# Tuning a nanobody against an archaeal Roadblock/LAMTOR2 protein

The target is a Roadblock/LAMTOR2 domain-containing protein from Euryarchaeota. The site combines a glycine-rich loop, neighboring loop and strand residues, and one face of a helix. The binder is a 126-residue nanobody (VHH). Structures and outcomes here all come from computation, and none has been measured.

Target sequence: MIIEKVLHKLKEENDGVLGSSVIEKGGFMVAMDAPPELNIEKSSVMAAEVFNRLVRNVESTKVGAIDYIMMEGSKGDMLVVDVGNVYLFVRTKKNATIAKIMEDAKEIGKKIEALI

Starting nanobody: QVQLVESGGGLVQAGDSLRLSCAASGRTRRPYYMAWFRQAPGKEREFVAAISRIAGSTYYADSVRGRFTISKDNAKNTVNLRMNSLKSEDTAIYYCAAGDVYRYFDGEIEFRVDYWGQGTQVTVSS

This is the structural model for those sequences.
């Protein structure tokens, strides 16, 4: 409930945000704010899996901690942010103002981490 | 180093109920998922139930779904397994486990156990 209100602010303050969710790194949904047709749970589980595989695969490269992944699609983008104990997942329209969305997502991520 | 101590096992009759508890103590590098596994005589250790860390979502092996309930008490740092409608096939050593759980989008669940308890015997007589 409270986490969903924090997620909703991201959408209210950014026209390009279609929906967002918080998911445990193990792939278990915590909260979401998205229309039902977006099917955000499946996307969130996929996004967590991708992030986890990336983290495991890049440890030997010594690039350090991975803060986020952005996936640019032909119909829109997906952003996955490591906020500590969970991932914050964001779905956006194509050509959304990604830089602002990223800044807002990081700020919201700090709030979410404090709540859980 | 985490220590897991199971309790609540015993000898019961088919149809009975039993409640297992697992107390976790010690320090971890990071939070862990908690789960129950079991090992029947002559068989490999198998997954029974798991519970997510934050959302409290529960997952069960098909053989126990609808009969067993996993729950946790964060204040006591315990995880519990309530076992109803017990069958002789449920006879096993039950292990508390702590580690990482990964749910994949294709439906597969991967368990990486870092710490095992010593186990508690459950014997179901007919």
């Amino acid at each position: 409930m409270i986490i969903e209100k924090v997620l909703h602010k991201l959408k209210e303050e950014n026209d390009g945000v279609l929906g967002s969710s918080v998911i445990e790194k193990g792939g278990f949904m915590v909260a979401m704010d998205a229309p039902p047709e977006l099917n955000i749970e499946k996307s969130s589980v996929m996004a967590a899996e991708v992030f986890n595989r990336l983290v495991r695969n890049v440890e030997s490269t010594k690039v350090g901690a991975i803060d986020y992944i952005m996936m640019e699609g032909s119909k829109g983008d997906m952003l996955v942010v490591d906020v500590g104990n969970v991932y914050l997942f964001v779905r956006t329209k194509k050509n959304a103002t990604i830089a602002k969305i990223m800044e807002d997502a990081k700020e919201i991520g700090k709030k979410i981490e404090a709540l859980i | 180093q985490v220590q897991l101590v199971e309790s609540g096992g015993g000898l019961v009759q088919a149809g009975d109920s039993l409640r297992l508890s697992c107390a976790a103590s010690g320090r971890t590098r990071r939070p862990y998922y908690m789960a129950w596994f079991r090992q029947a005589p002559g068989k490999e250790r198998e997954f029974v139930a798991a519970i997510s860390r934050i959302a409290g979502s529960t997952y069960y092996a098909d053989s126990v779904r609808g009969r067993f309930t996993i729950s946790k008490d964060n204040a006591k740092n315990t995880v519990n397994l309530r076992m109803n409608s017990l069958k002789s096939e449920d006879t096993a050593i039950y292990y508390c486990a702590a580690g990482d759980v990964y749910r994949y989008f294709d439906g597969e669940i991967e368990f990486r156990v870092d710490y095992w308890g010593q186990g508690t015997q459950v014997t179901v007589s007919s």

Numbering runs sequentially along each chain, without an antibody scheme. At the start, the binder's CDR1 and CDR2 gather around target Glu24 and Phe28, while CDR3 stretches from target Gly26 to the helix bearing Met46, Glu49 and Asn52. Each trial is made on, and compared with, the best design so far, called the baseline.

## Trial 1: F105A

Binder Phe105, in CDR3, rests against target Met46 and Glu49, and its backbone hydrogen-bonds to Glu49. Trimming it to alanine is predicted to be tolerated, and the baseline stays. Ala105 retains only the Met46 contact, which suggests that the ring contributes little in this pose.

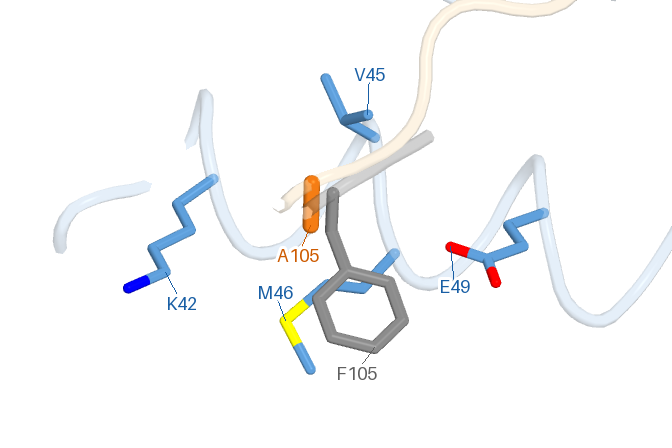
F105A beside target Lys42, Val45, Met46 and Glu49, with the old side chain gray, the new one orange and target residues blue. Only one of the repeated predictions is pictured each time, with dashes for its possible hydrogen bonds; the description keeps to bonds found in a majority of the models.

## Trial 2: F105Y

This change adds a hydroxyl to the same ring lying on target Met46 and Glu49. The predicted effect is neutral, so phenylalanine remains. Tyr105 keeps Met46 and the backbone bond to Glu49, and its side chain now meets Lys42 instead of Glu49. Since alanine and tyrosine do about equally well, the position looks permissive.

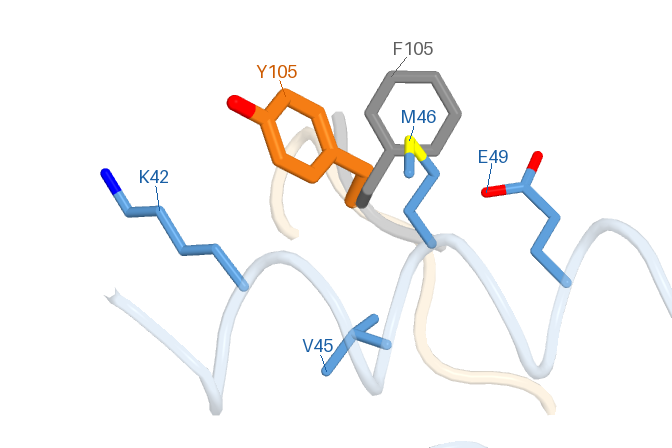
F105Y near target Lys42, Val45, Met46 and Glu49.

## Trial 3: Y104T

Binder Tyr104, next door in CDR3, leans on target Glu49. Threonine here is predicted to destabilize the complex severely and is discarded. The variant has no reliable pose from which to read contacts. A short, polar, beta-branched side chain probably cannot cover the helix surface as tyrosine does.

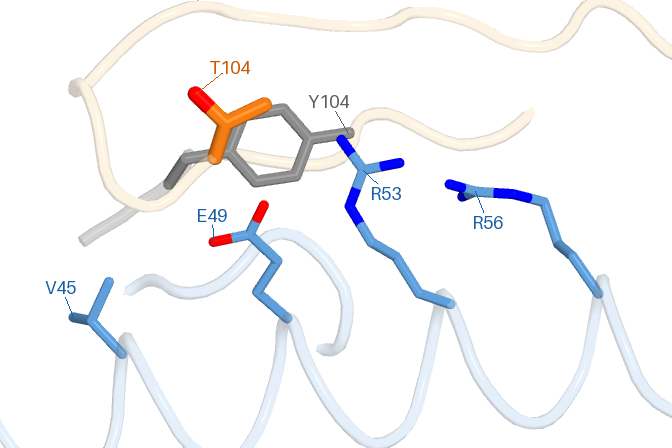
Y104T with target Val45, Glu49, Arg53 and Arg56.

## Trial 4: R53H

In CDR2, binder Arg53 hydrogen-bonds to target Asn85 and, through its backbone, to Glu24. Histidine is predicted to be damaging, so arginine stays. The binder can no longer be placed with confidence. Histidine is shorter and mostly uncharged, and may lack the reach to replace arginine's polar contact.

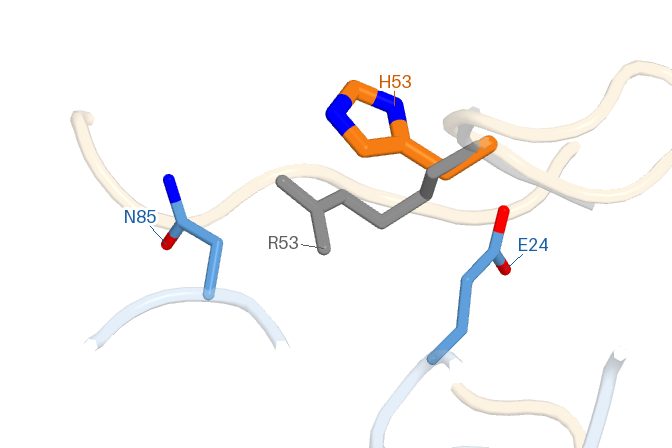
R53H near target Glu24 and Asn85.

## Trial 5: Y33S and R53F

Binder Tyr33, in CDR1, hydrogen-bonds to target Glu24 and the Gly26 backbone while lying against Gly26 and Phe28. It becomes serine, and binder Arg53, the partner of Glu24 and Asn85, becomes phenylalanine.

Together the changes are predicted to destabilize the complex, and neither is kept. No dependable pose emerges. Serine likely falls short of the target loop and phenylalanine's ring offers no conventional hydrogen bond, but their effects cannot be separated.

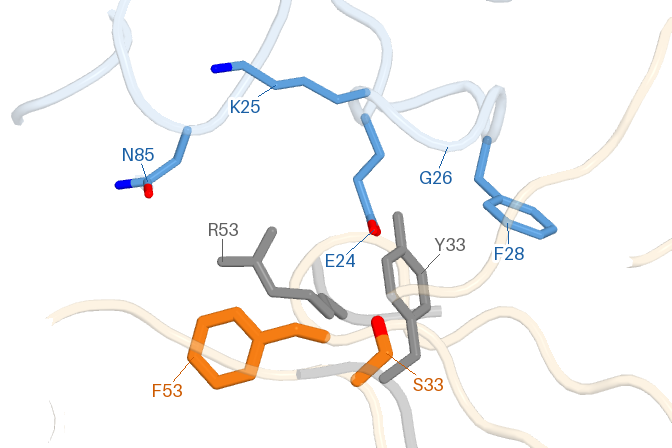
Y33S and R53F with target Glu24, Lys25, Gly26, Phe28 and Asn85.

## Trial 6: P31T

Binder Pro31, in CDR1, only grazes target Asn85. Threonine is predicted to be tolerated, with no gain to carry forward. Thr31 makes no persistent target contact, as one might expect at the rim of an interface.

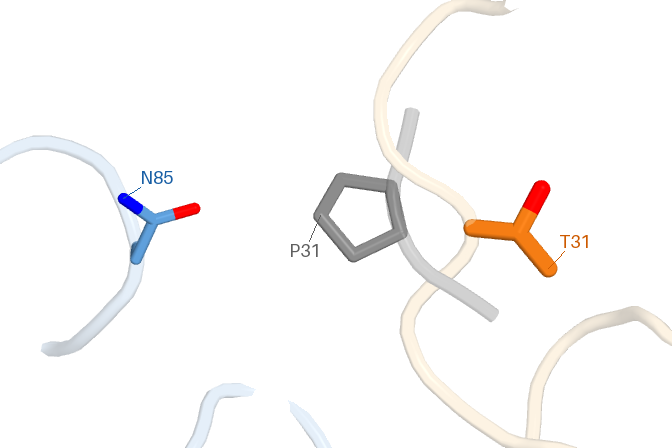
P31T beside target Asn85.

## Trial 7: A55D

Binder Ala55, in CDR2, hydrogen-bonds to target Glu24 through its backbone. Aspartate is predicted to be highly damaging and is dropped. The pose becomes uncertain, but charge offers a plausible explanation: the change puts a carboxylate beside Glu24, where the two would repel.

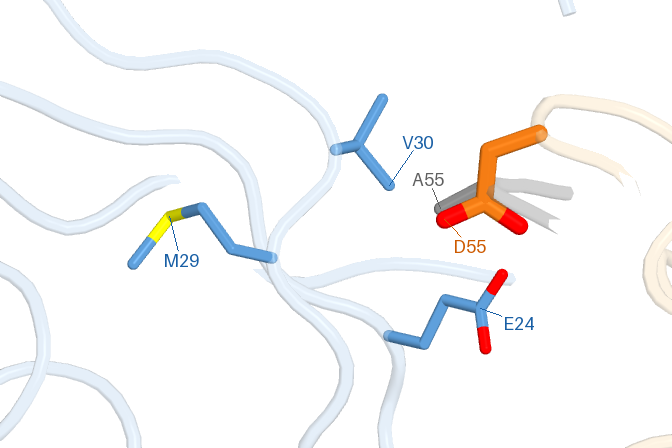
A55D near target Glu24, Met29 and Val30.

## Trial 8: Y104M

Binder Tyr104, which sits against target Glu49, now becomes methionine. This is predicted to leave the complex about as stable as before, and tyrosine remains. Met104 preserves the Glu49 contact. Set beside the threonine result, this suggests that length and nonpolar surface matter more than an aromatic ring or hydroxyl.

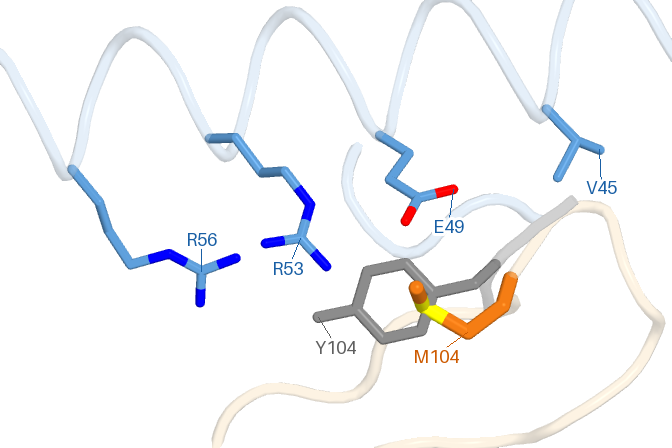
Y104M with target Val45, Glu49, Arg53 and Arg56.

## Trial 9: D100N

Binder Asp100, in CDR3, has no lasting contact with the target. Swapping it for its neutral amide is predicted to stabilize the complex, and D100N enters the baseline.

Asn100 just brushes target Gly84 and Asn85, but the pose shifts. Binder Tyr32 now hydrogen-bonds to Glu24 and nestles against Glu24 and Asn85. Binder Tyr33 loses its bond to Gly26, and both it and binder Ser52 leave Phe28. Removing a negative charge may ease the approach to a region containing acidic residues, though the light contacts of Asn100 do not explain the gain themselves.

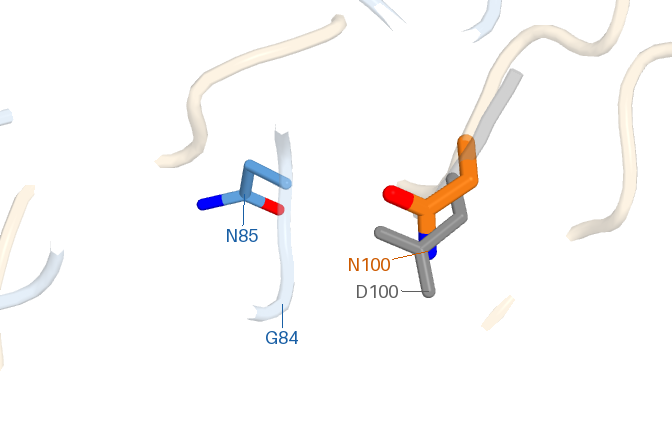
D100N near target Gly84 and Asn85, with the old binder superposed on the new pose.

## Trial 10: Y102K

In the current pose, binder Tyr102 of CDR3 touches target Lys25 and Asn52, linking loop and helix. Lysine is predicted to destabilize the complex sharply, so the baseline holds. No trustworthy pose results. The change likely costs a broad packing surface while bringing a positive charge close to Lys25.

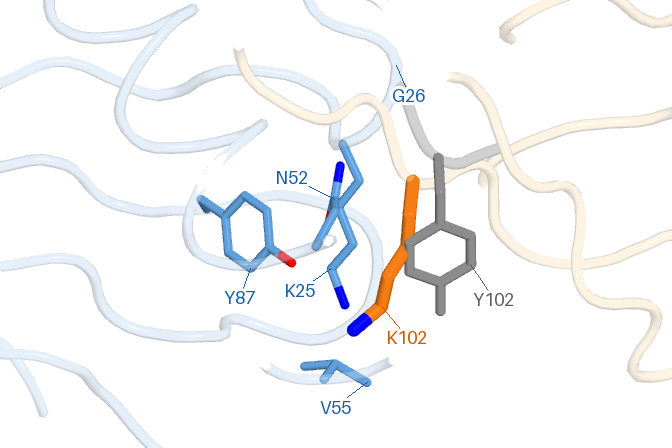
Y102K superposed on the earlier design's pose, with target Lys25, Gly26, Asn52, Val55 and Tyr87.

## Trial 11: Y32H and Y59S

Binder Tyr32, in CDR1, hydrogen-bonds to target Glu24 and contacts Glu24, Asn85 and Ile116. Binder Tyr59, in CDR2, covers target Gly26. They become histidine and serine, respectively.

The pair is predicted to be very damaging and is set aside. The binder's placement is unresolved. Both replacements are smaller and more polar, so lost packing is a reasonable guess, but either could be responsible.

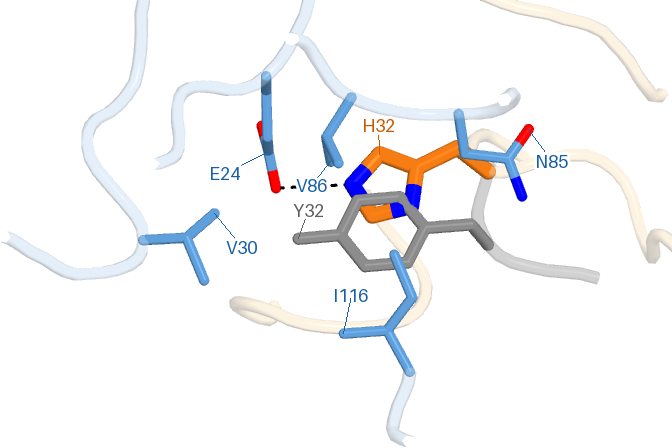
Y32H among target Glu24, Val30, Asn85, Val86 and Ile116.

## Trial 12: Y32I and Y104F

Binder Tyr32, still against target Glu24, Asn85 and Ile116, becomes isoleucine. Binder Tyr104, which since the pose shift lies along target Asn52, Arg53 and Arg56, becomes phenylalanine. This combination is predicted to be advantageous, and both changes join the baseline.

Ile32 keeps touching Glu24 and Asn85, without the hydrogen bond or the Ile116 contact. Phe104 retains the same helix partners. Elsewhere, binder Ile54 meets target Val30 and binder Asn100 bonds to the Asn85 backbone, while binder Ser57 loses its bond to Glu24.

Neither hydroxyl appears essential. A smaller nonpolar residue at 32 may let neighboring loops settle, and phenylalanine supplies the long nonpolar surface that 104 seems to need. Neither change is tested alone, so the credit belongs to the pair.

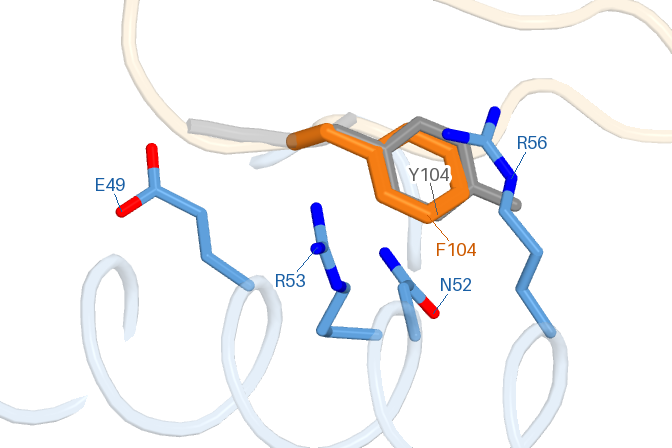
Y104F with target Glu49, Asn52, Arg53 and Arg56.

## Trial 13: S52N and V101Y

Binder Ser52, in CDR2, hydrogen-bonds to target Glu24. Binder Val101, in CDR3, sits against target Gly26 and forms a backbone-to-backbone bond with it. Changing them to asparagine and tyrosine is predicted to destabilize the complex greatly, and both are left behind.

The variant lacks a credible pose. Each replacement is larger and could crowd the close approach to the target loop, though the trial does not show which matters more.

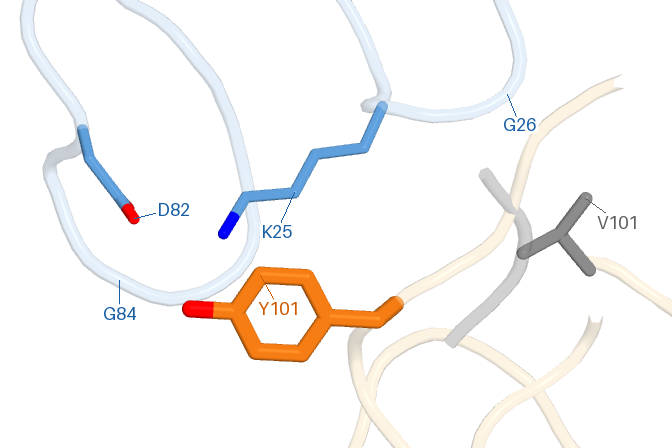
V101Y superposed on the earlier design's pose, with target Lys25, Gly26, Asp82 and Gly84.

## Trial 14: A55T

Binder Ala55, whose backbone bonds to target Glu24, becomes threonine. The change is predicted to stabilize the complex and is adopted. Thr55 both hydrogen-bonds to Glu24 and presses against it. A neutral hydroxyl can donate to a carboxylate and the methyl adds packing surface, which may explain why threonine suits a spot where the similarly sized aspartate does not.

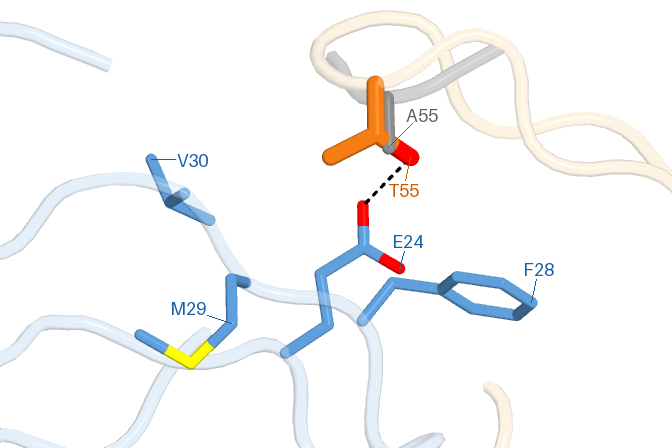
A55T beside target Glu24, Phe28, Met29 and Val30.

## Trial 15: S52F

Binder Ser52, the hydrogen-bond partner of target Glu24, is changed on its own to phenylalanine. This is predicted to be severely damaging, so serine stays. With no convincing pose to inspect, the likely explanation is that the ring removes a donor and crowds the residues around Glu24.

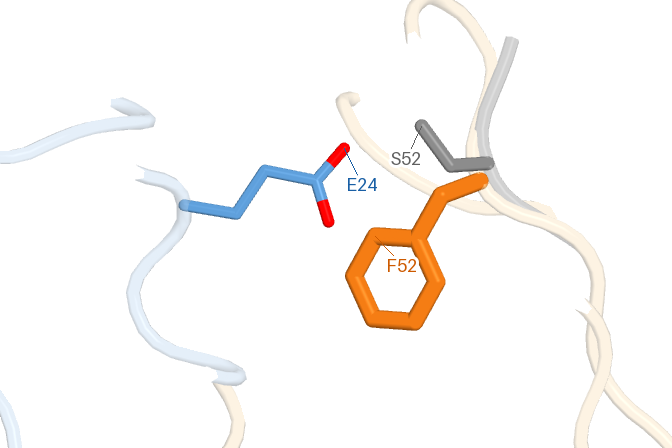
S52F superposed on the earlier design's pose, beside target Glu24.

## The resulting design

The best design is the one from trial 14, carrying Y32I, A55T, D100N and Y104F. It is predicted to form a much more stable complex than the starting nanobody, and its interface is modelled with confidence.

Final nanobody: QVQLVESGGGLVQAGDSLRLSCAASGRTRRPIYMAWFRQAPGKEREFVAAISRITGSTYYADSVRGRFTISKDNAKNTVNLRMNSLKSEDTAIYYCAAGNVYRFFDGEIEFRVDYWGQGTQVTVSS

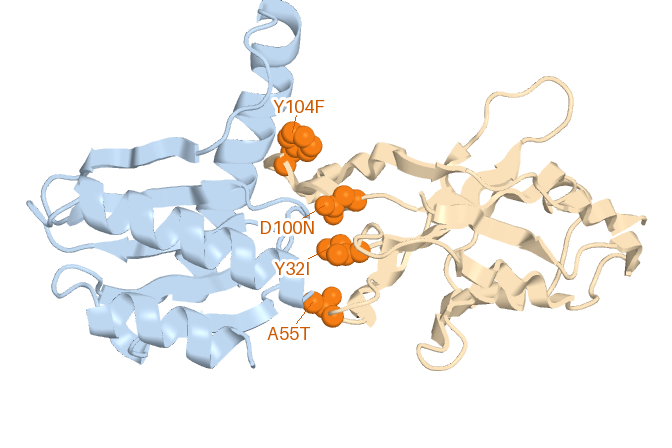
The final complex, with the target pale blue, the binder pale orange and side chains that differ from the start as orange spheres.

## What this target wants from a binder

The predictions favor neutral hydrogen-bond donors around target Glu24, supplied by binder Tyr33, Ser52 and Thr55. Position 52 appears to need a small one. Nearby, they favor neutral asparagine at binder position 100, bonded to the Asn85 backbone, and arginine at 53, which finally reaches the Ile116 backbone. Binder Ile32 adds nonpolar contact with Glu24 and Asn85.

The target's Lys25 and Gly26 offer backbone bonds to binder Arg103 and Val101, respectively, and binder Tyr102 spans the gap to the helix. Along that helix, the predictions favor a long nonpolar side chain at binder position 104, while 105 is permissive in the starting pose, as is 31 in CDR1.

The final model also has salt bridges from binder Arg29 to target Glu113, Arg103 to Glu49, Glu108 and Glu110 to Arg56, and Arg112 to Glu59, although Arg112 also sits near the like-charged Arg56. No trial changes these binder residues, so their importance is untested.

The predictions argue against negative charge at binder positions 55 and 100, bulk at 52, histidine at 53, lysine at 102 and a short polar side chain at 104.